The target is bacterial ferrous iron transport protein A.

Target sequence: MDSILPTTGTTARVKGYARGDRAGRERLLTMGLTPGTELTVTRVAPMGDPIEIHVRGFALSLRKDEFALLTLEAADQ

Starting antibody Fv, with heavy (HC) and light (LC) chains each numbered sequentially: VH: QVQLVQSGAEVKKPGSSVKVSCKASGGTFSKLAIHWVRQAPGQGLEWIGRIILIIDTINYNQKFKGRATITADKSTSTAYMELSSLRSEDTAVYYCARMINFLLSPRDYWGQGTLVTVSS VL: QIQLTQSPSSLSASVGDRVTITCSASSSVLYIYWYQQKPGKAPKAWIYYTSSLASGVPSRFSGSGSGTDYTLTISSLQPEDFATYYCQQDAGESVTFGGGTKVEIK

Co-folded model of the target and the binder:
Amino acid sequence: MDSILPTTGTTARVKGYARGDRAGRERLLTMGLTPGTELTVTRVAPMGDPIEIHVRGFALSLRKDEFALLTLEAADQ
Amino acid sequence: QVQLVQSGAEVKKPGSSVKVSCKASGGTFSKLAIHWVRQAPGQGLEWIGRIILIIDTINYNQKFKGRATITADKSTSTAYMELSSLRSEDTAVYYCARMINFLLSPRDYWGQGTLVTVSS
Amino acid sequence: QIQLTQSPSSLSASVGDRVTITCSASSSVLYIYWYQQKPGKAPKAWIYYTSSLASGVPSRFSGSGSGTDYTLTISSLQPEDFATYYCQQDAGESVTFGGGTKVEIK
């Protein structure tokens, strides 16, 4: 399960990252999207780019291919 | 599992307002997005708006901007939708819903519906 | 705001028939959701992300499409499938539903 399709209103927790894109993983780490971090998808553009998320009190905008590097689990419990 | 329970049916006069409640249980309310959808008799589904509770962001169908107000009370796990300046065409069943989200569960949850009748 | 146009608005069919319902978007979307609704009941999510079946949905249902054109197909209609089906999209800051397709017994 290397990619997750975004849905507005989803609250999820970062489990890790898809393999094969070290530079992409480093960009996500620099943005603070580390394992254990919770995020909420707040807007998805019609073609899936950009994806707006809320994380650690901040809004971030991700490209579809950046978001797809995250492996996620449910966090609304 | 999430359960949504709505307030009871209402009969309203034209020009008045109605406020429908939707109490959530069985999940973490502050992490939900709650949608409001209505359906006039014999008609299709019409999205009114949603609230994304983690950031209190509200998105409205442009048709209802200025008349619909969506709010929530996190202390009681209750979402609200108020519709003002009611007309006879606002007669409908009003639903609250947590729509499907694959990450959470491939399952949606809907309230039982609230019939609002607008008549003189 | 993206409009969804469903076709047909209604149809009559017999048990065992193959049924196809279409949903056309006014501009491209990433995926479409489908809902089933029976009279007097709230809608239920039926197909999500264009082609994935919601929990408990029989395998005779399928969804397909991309861009602006999407379909829901019932391979062999059963008595419990007589209902109204709605497509839906969720993109940008708005959600829209199609007008619905009522599937009736012939």

All structures and binding outcomes here are computed predictions, and none has been measured in the laboratory.

## Mutant 1

HC K31T and R50Q are combined with LC G92M. In the starting design, our first reference, HC Lys31 forms a salt bridge with target Glu38 and contacts Thr11, Ala75 and Asp76. HC Arg50 rests against target Thr8, and LC Gly92 shares a backbone hydrogen bond with target Val44.

The mutant ranks far worse. It cannot be placed reliably on the target, so its contacts are unknown. Losing the salt bridge is one plausible cost.

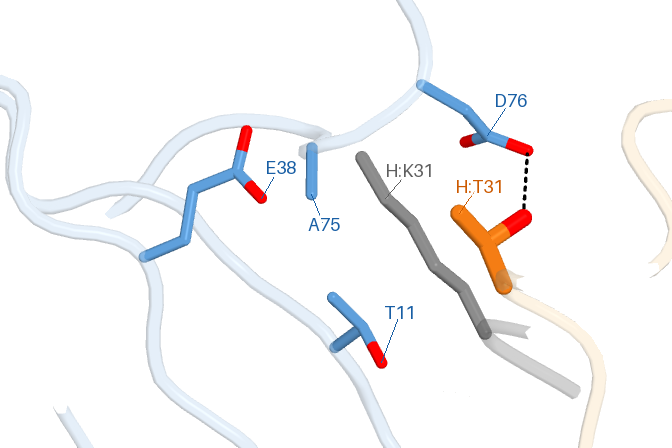
HC K31T near target Thr11, Glu38, Ala75 and Asp76, with the old side chain gray, the new one orange and target residues blue. Only one of the repeated predictions is pictured each time, with dashes for its possible hydrogen bonds; the text goes by what most predictions agree on, which may be fewer bonds.

## Mutant 2

The mutations are HC G27Y, HC I55H and LC G92V. HC Gly27 grazes target Asp76 and Gln77, HC Ile55 lies against target Thr42 and His54, and LC Gly92 bonds to the backbone of target Val44.

Predicted binding is greatly reduced, and again no dependable complex emerges. Glycine allows backbone shapes that valine disfavors, which could matter at LC 92, but either HC mutation could also be responsible.

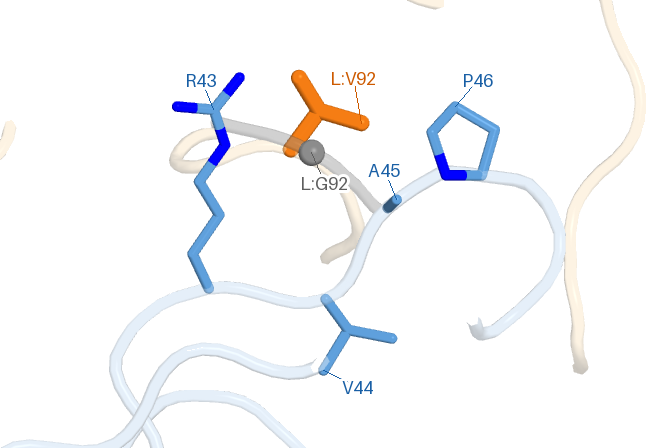
LC G92V beside target Arg43, Val44, Ala45 and Pro46.

## Mutant 3

HC I54T replaces an isoleucine that touches target Thr40, and HC N101Y replaces an asparagine that touches target Thr10.

The pair outperforms the reference in silico, and both mutations are carried forward. HC Thr54 hydrogen-bonds to target Thr40 and contacts Thr11. HC Tyr101 lies against target Thr7, with a hydrogen bond between their backbones, while neighboring HC Phe102 gains contact with target Ala12, Glu73 and Ala74. In exchange, LC Tyr33 and Tyr49 lose their hydrogen bonds to target Thr7, and HC Leu103 draws back from target Leu72. The gain may come from matching a hydroxyl to threonine-rich strands, from reseating CDR-H3, or from both.

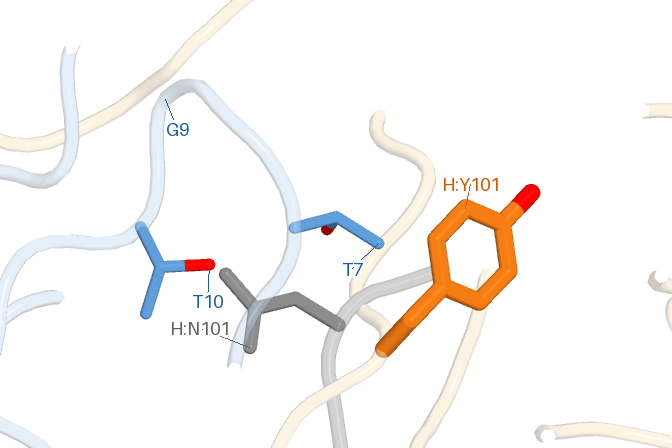
HC N101Y with target Thr7, Gly9 and Thr10.

## Mutant 4

HC I52M is paired with LC Y33L. In the new reference, HC Ile52 sits against target Gly9, and LC Tyr33 against target Thr7.

The predicted effect is strongly negative. HC Met52 reaches target Thr8, Gly9 and Thr42, but LC Leu33 makes no lasting contact, and HC Tyr101 loses its backbone pairing with target Thr7. The methionine's wider reach apparently does not offset a looser hold on the target's N-terminal loop.

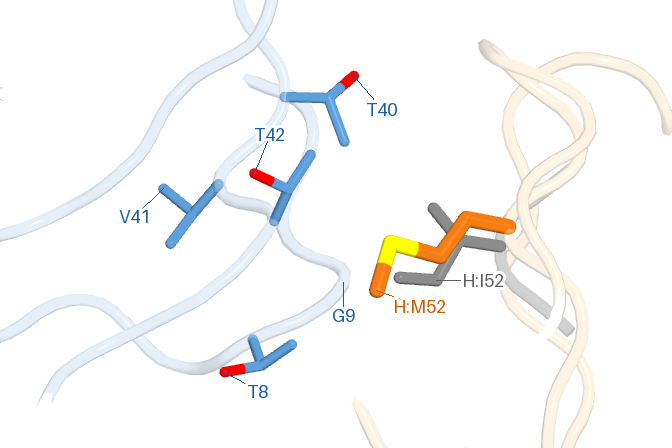
HC I52M among target Thr8, Gly9, Thr40, Val41 and Thr42.

## Mutant 5

This mutant carries HC I55V, HC L103Y and LC L30A. HC Ile55 contacts target Thr42 and His54, while HC Leu103 only brushes target Leu72 and Ala74. LC Leu30 touches target Leu5 and Met47 and shares a backbone hydrogen bond with Pro46.

Predicted binding is improved, and this mutant becomes the reference. HC Tyr103 rests on target Leu72 and hydrogen-bonds to the backbone of Leu72 and Glu73, which a leucine side chain cannot do. HC Val55 keeps the isoleucine's partners, and LC Ala30 retains target Pro46 and Met47. The tyrosine offers a plausible explanation, although it is not tested alone.

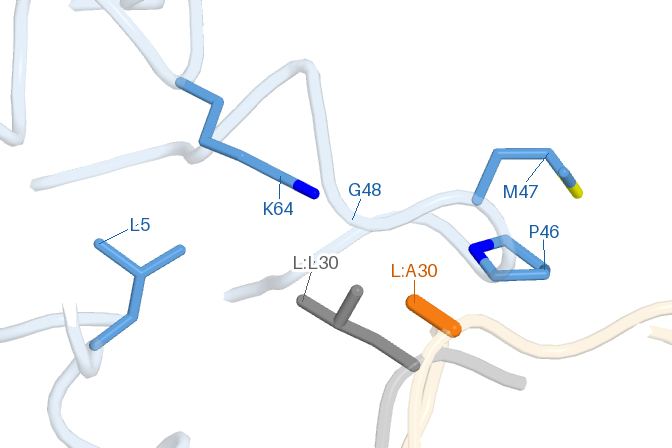
LC L30A with target Leu5, Pro46, Met47, Gly48 and Lys64.

## Mutant 6

HC K31E reverses the charge of a lysine that pairs with target Glu38 and also lies near target Arg13. LC Y49I replaces a tyrosine that covers target Ile4 and Leu5 and hydrogen-bonds to the Leu5 backbone.

This combination underperforms in silico. HC Glu31 now faces the like charge of target Glu38, and LC Ile49 hardly reaches the target. Charge repulsion and the lost tyrosine contacts probably outweigh any benefit of removing a positive charge near target Arg13.

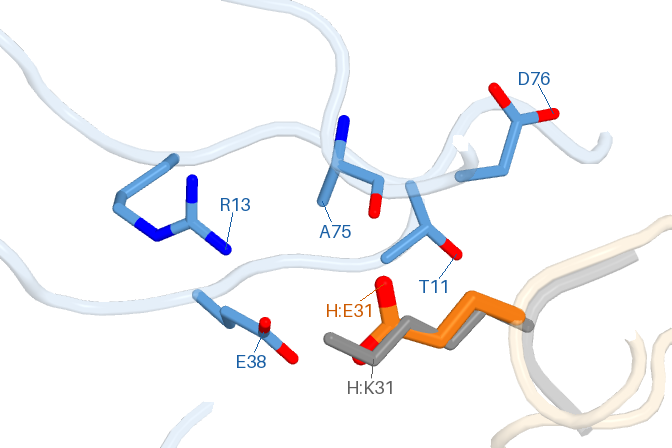
HC K31E among target Thr11, Arg13, Glu38, Ala75 and Asp76.

## Mutant 7

HC A33Q joins LC S28L and Y49L. HC Ala33 touches target Gly9, LC Ser28 touches target Met47, and LC Tyr49 holds target Ile4 and Leu5.

The result ranks far worse than the reference. HC Gln33 adds a hydrogen bond to the backbone of target Thr8, and LC Leu28 stays on target Met47. However, LC Leu49 makes only glancing contact, HC Thr54 trades its bond to target Thr40 for one to Thr11, and HC Ile100 leaves target Gly9. The missing tyrosine and crowding near Gly9 may both contribute.

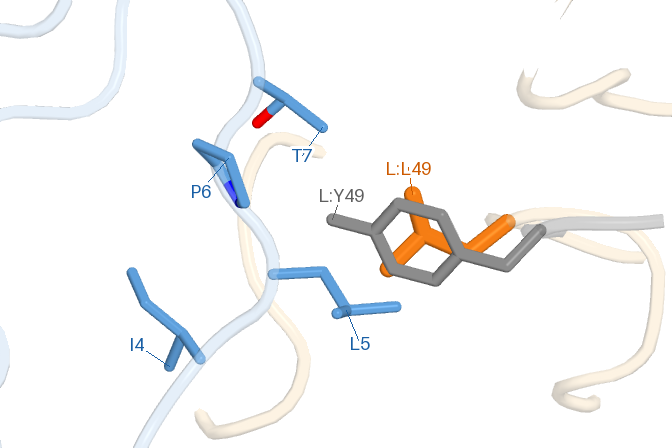
LC Y49L beside target Ile4, Leu5, Pro6 and Thr7.

## Mutant 8

HC A33Y, R50L and Y101I alter residues that contact target Gly9, Thr8 and Thr7, respectively.

Together they are expected to hurt binding badly. HC Tyr33 covers target Gly9 and Thr10, HC Leu50 scarcely meets target Thr8, and HC Ile101 contacts target Thr10 instead of Thr7. HC Ile100 again loses target Gly9, suggesting that a large residue at HC 33 disturbs a close fit, though the lost loop contacts could matter as much.

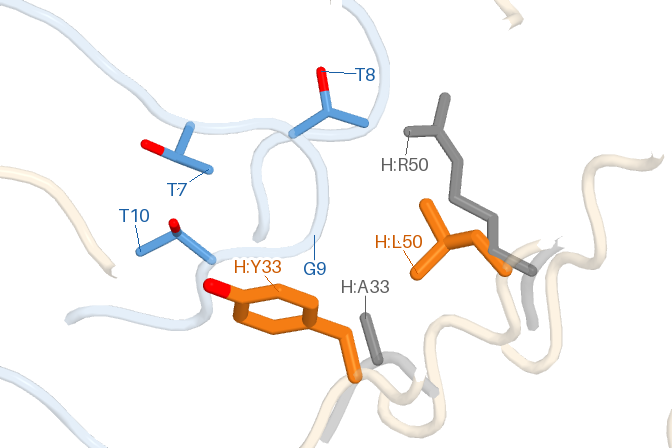
HC A33Y and R50L with target Thr7, Thr8, Gly9 and Thr10.

## Mutant 9

The mutations are HC L32V, R50P and T54S. HC Leu32 contacts target Asp76, HC Arg50 contacts target Thr8, and HC Thr54 sits against target Thr11 and Thr40.

Predicted binding is sharply reduced. HC Val32 keeps its partner and HC Ser54 hydrogen-bonds to both threonines, but HC Pro50 has no stable contact. HC Thr28 also loses its backbone bond to target Asp76. Proline is a reasonable suspect, since it removes a long side chain and can distort a strand.

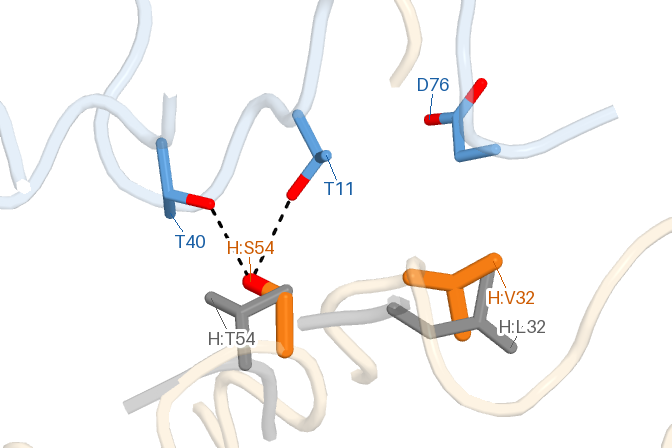
HC T54S and L32V with target Thr11, Thr40 and Asp76.

## Mutant 10

HC A33Q and R50Q return, now with HC I100T. HC Ala33 and Arg50 touch target Gly9 and Thr8, respectively, and HC Ile100 lies across target Gly9 and Thr10.

The mutant underperforms by a wide margin in silico. HC Gln33 again bonds to the backbone of target Thr8, but HC Gln50 and Thr100 only skim the target, and the HC Thr28 bond to target Asp76 disappears. A new hydrogen bond seems a poor substitute for snug packing here.

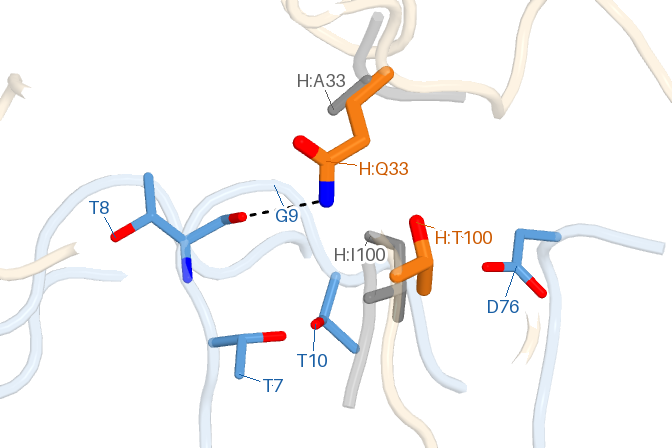
HC I100T and A33Q near target Thr7 through Thr10 and Asp76.

## Mutant 11

HC G27H and I100S are combined with LC A30W. HC Gly27 lies at the fringe by target Asp76 and Gln77, HC Ile100 covers target Gly9 and Thr10, and LC Ala30 engages target Pro46 and Met47.

The predicted effect is negative. LC Trp30 keeps the alanine's contacts and spreads onto target Pro6, Val44, Gly48 and Lys64. Yet HC His27 and Ser100 make little contact, and HC Thr28 loses its bond to target Asp76. The HC losses may outweigh whatever the tryptophan adds.

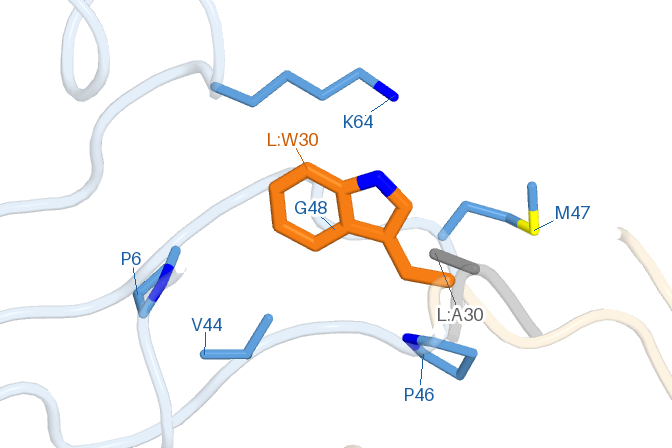
LC A30W among target Pro6, Val44, Pro46, Met47, Gly48 and Lys64.

## Mutant 12

HC I52S accompanies LC A30S and Y49I. HC Ile52 contacts target Gly9, LC Ala30 contacts target Pro46 and Met47, and LC Tyr49 contacts target Ile4 and Leu5.

This design ranks far worse. HC Ser52 gains a hydrogen bond to the backbone of target Gly9, but LC Ser30 loses both of the alanine's partners and LC Ile49 has no persistent contact. The light chain appears to loosen from two target loops at once.

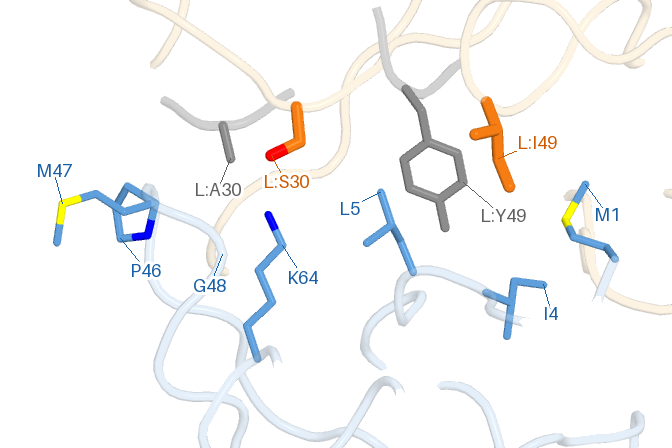
LC A30S and Y49I with target residues including Ile4, Leu5, Pro46 and Met47.

## Mutant 13

LC Y33K replaces the ring lying against target Thr7, and LC D90A removes an aspartate that just grazes target Thr8.

Predicted binding is reduced. LC Lys33 finds no steady partner, and LC Ala90 remains marginal. As in mutant 4, losing the ring's contact with target Thr7 is a plausible cost, although the shift in charge could also contribute.

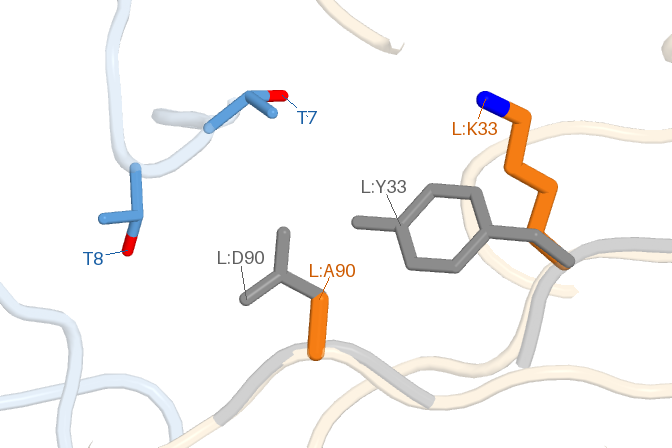
LC D90A and Y33K near target Thr7 and Thr8.

## Mutant 14

HC T54S is tried with LC S28Y and V29Q. HC Thr54 contacts target Thr11 and hydrogen-bonds to Thr40, LC Ser28 touches target Met47, and LC Val29 brushes target Pro46.

Predicted binding is essentially unchanged, so the reference stays. HC Ser54 bonds to both threonines, LC Tyr28 rests on target Met47, and LC Gln29 remains peripheral. These positions seem tolerant of the changes, which suggests that T54S is not the main problem in mutant 9.

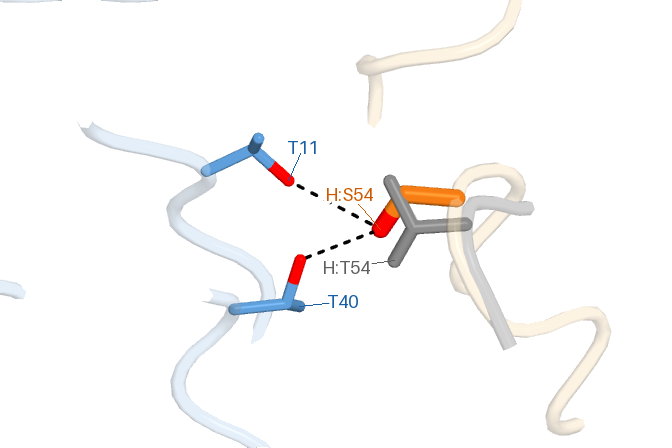
HC T54S with target Thr11 and Thr40.

## Mutant 15

HC I52N and R98H come with LC G92W. HC Ile52 touches target Gly9, HC Arg98 forms a salt bridge with target Asp76, and LC Gly92 pairs with the backbone of target Val44.

The mutant ranks far worse, and its modelled placement is too uncertain for contacts to explain why. Every mutant that replaces LC Gly92 behaves this way, hinting that a side chain fits poorly there, though each also carries other mutations.

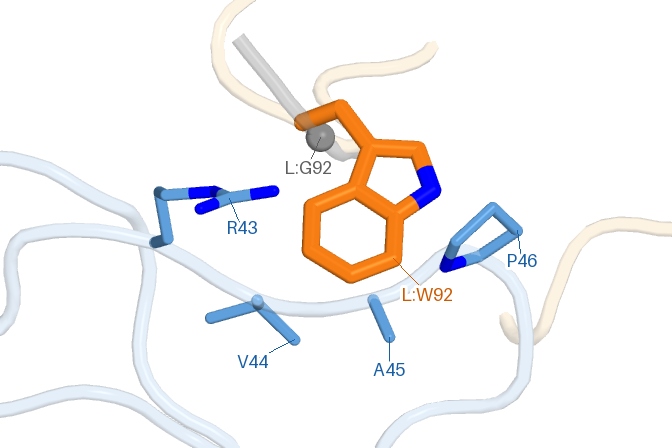
LC G92W beside target Arg43, Val44, Ala45 and Pro46.

## What the predictions favor

The best design is mutant 5, which carries HC I54T, I55V, N101Y and L103Y with LC L30A. It ranks far better than the starting design, and its interface is predicted with confidence.

Final sequence: VH: QVQLVQSGAEVKKPGSSVKVSCKASGGTFSKLAIHWVRQAPGQGLEWIGRIILTVDTINYNQKFKGRATITADKSTSTAYMELSSLRSEDTAVYYCARMIYFYLSPRDYWGQGTLVTVSS VL: QIQLTQSPSSLSASVGDRVTITCSASSSVAYIYWYQQKPGKAPKAWIYYTSSLASGVPSRFSGSGSGTDYTLTISSLQPEDFATYYCQQDAGESVTFGGGTKVEIK

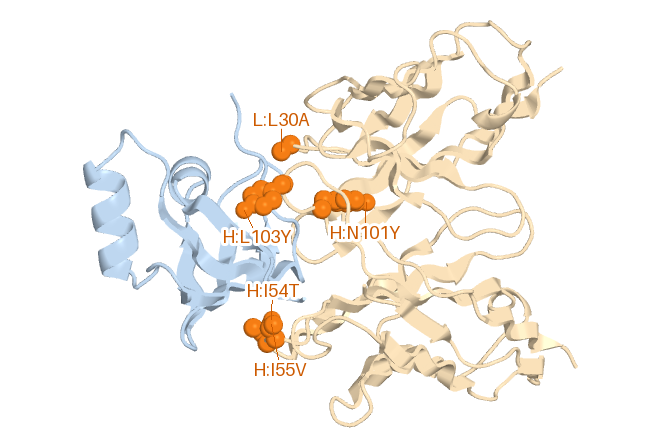
The whole final complex, with the target pale blue, the binder pale orange and side chains that differ from the start as orange spheres.

Because the mutations come in groups, preferences at single positions are inferences. The predictions chiefly favor a close fit along target Ile4 to Thr10. Tyrosines at LC 33, LC 49 and HC 101 hold the loop portion, while a small HC Ala33, a long HC Arg50 and nonpolar HC Ile52 and Ile100 fit around target Thr8 to Thr10.

On the strands, they favor a small hydroxyl side chain at HC 54 for target Thr11 and Thr40, a branched nonpolar one at HC 55 for target Thr42 and His54, and aromatics at HC 102 and 103, the latter able to bond to the backbone of target Leu72 and Glu73. Positive charges at HC 31 and 98 complement target Glu38 and Asp76. Backbone bonds from LC Gly92 and Ala30 secure target Val44 and Pro46 without needing bulk.

The predictions argue against replacing LC Gly92 or HC Arg50, enlarging HC Ala33, placing an acid at HC 31, removing the rings at LC 33 and 49, or exchanging the isoleucines beside target Gly9 for small polar residues.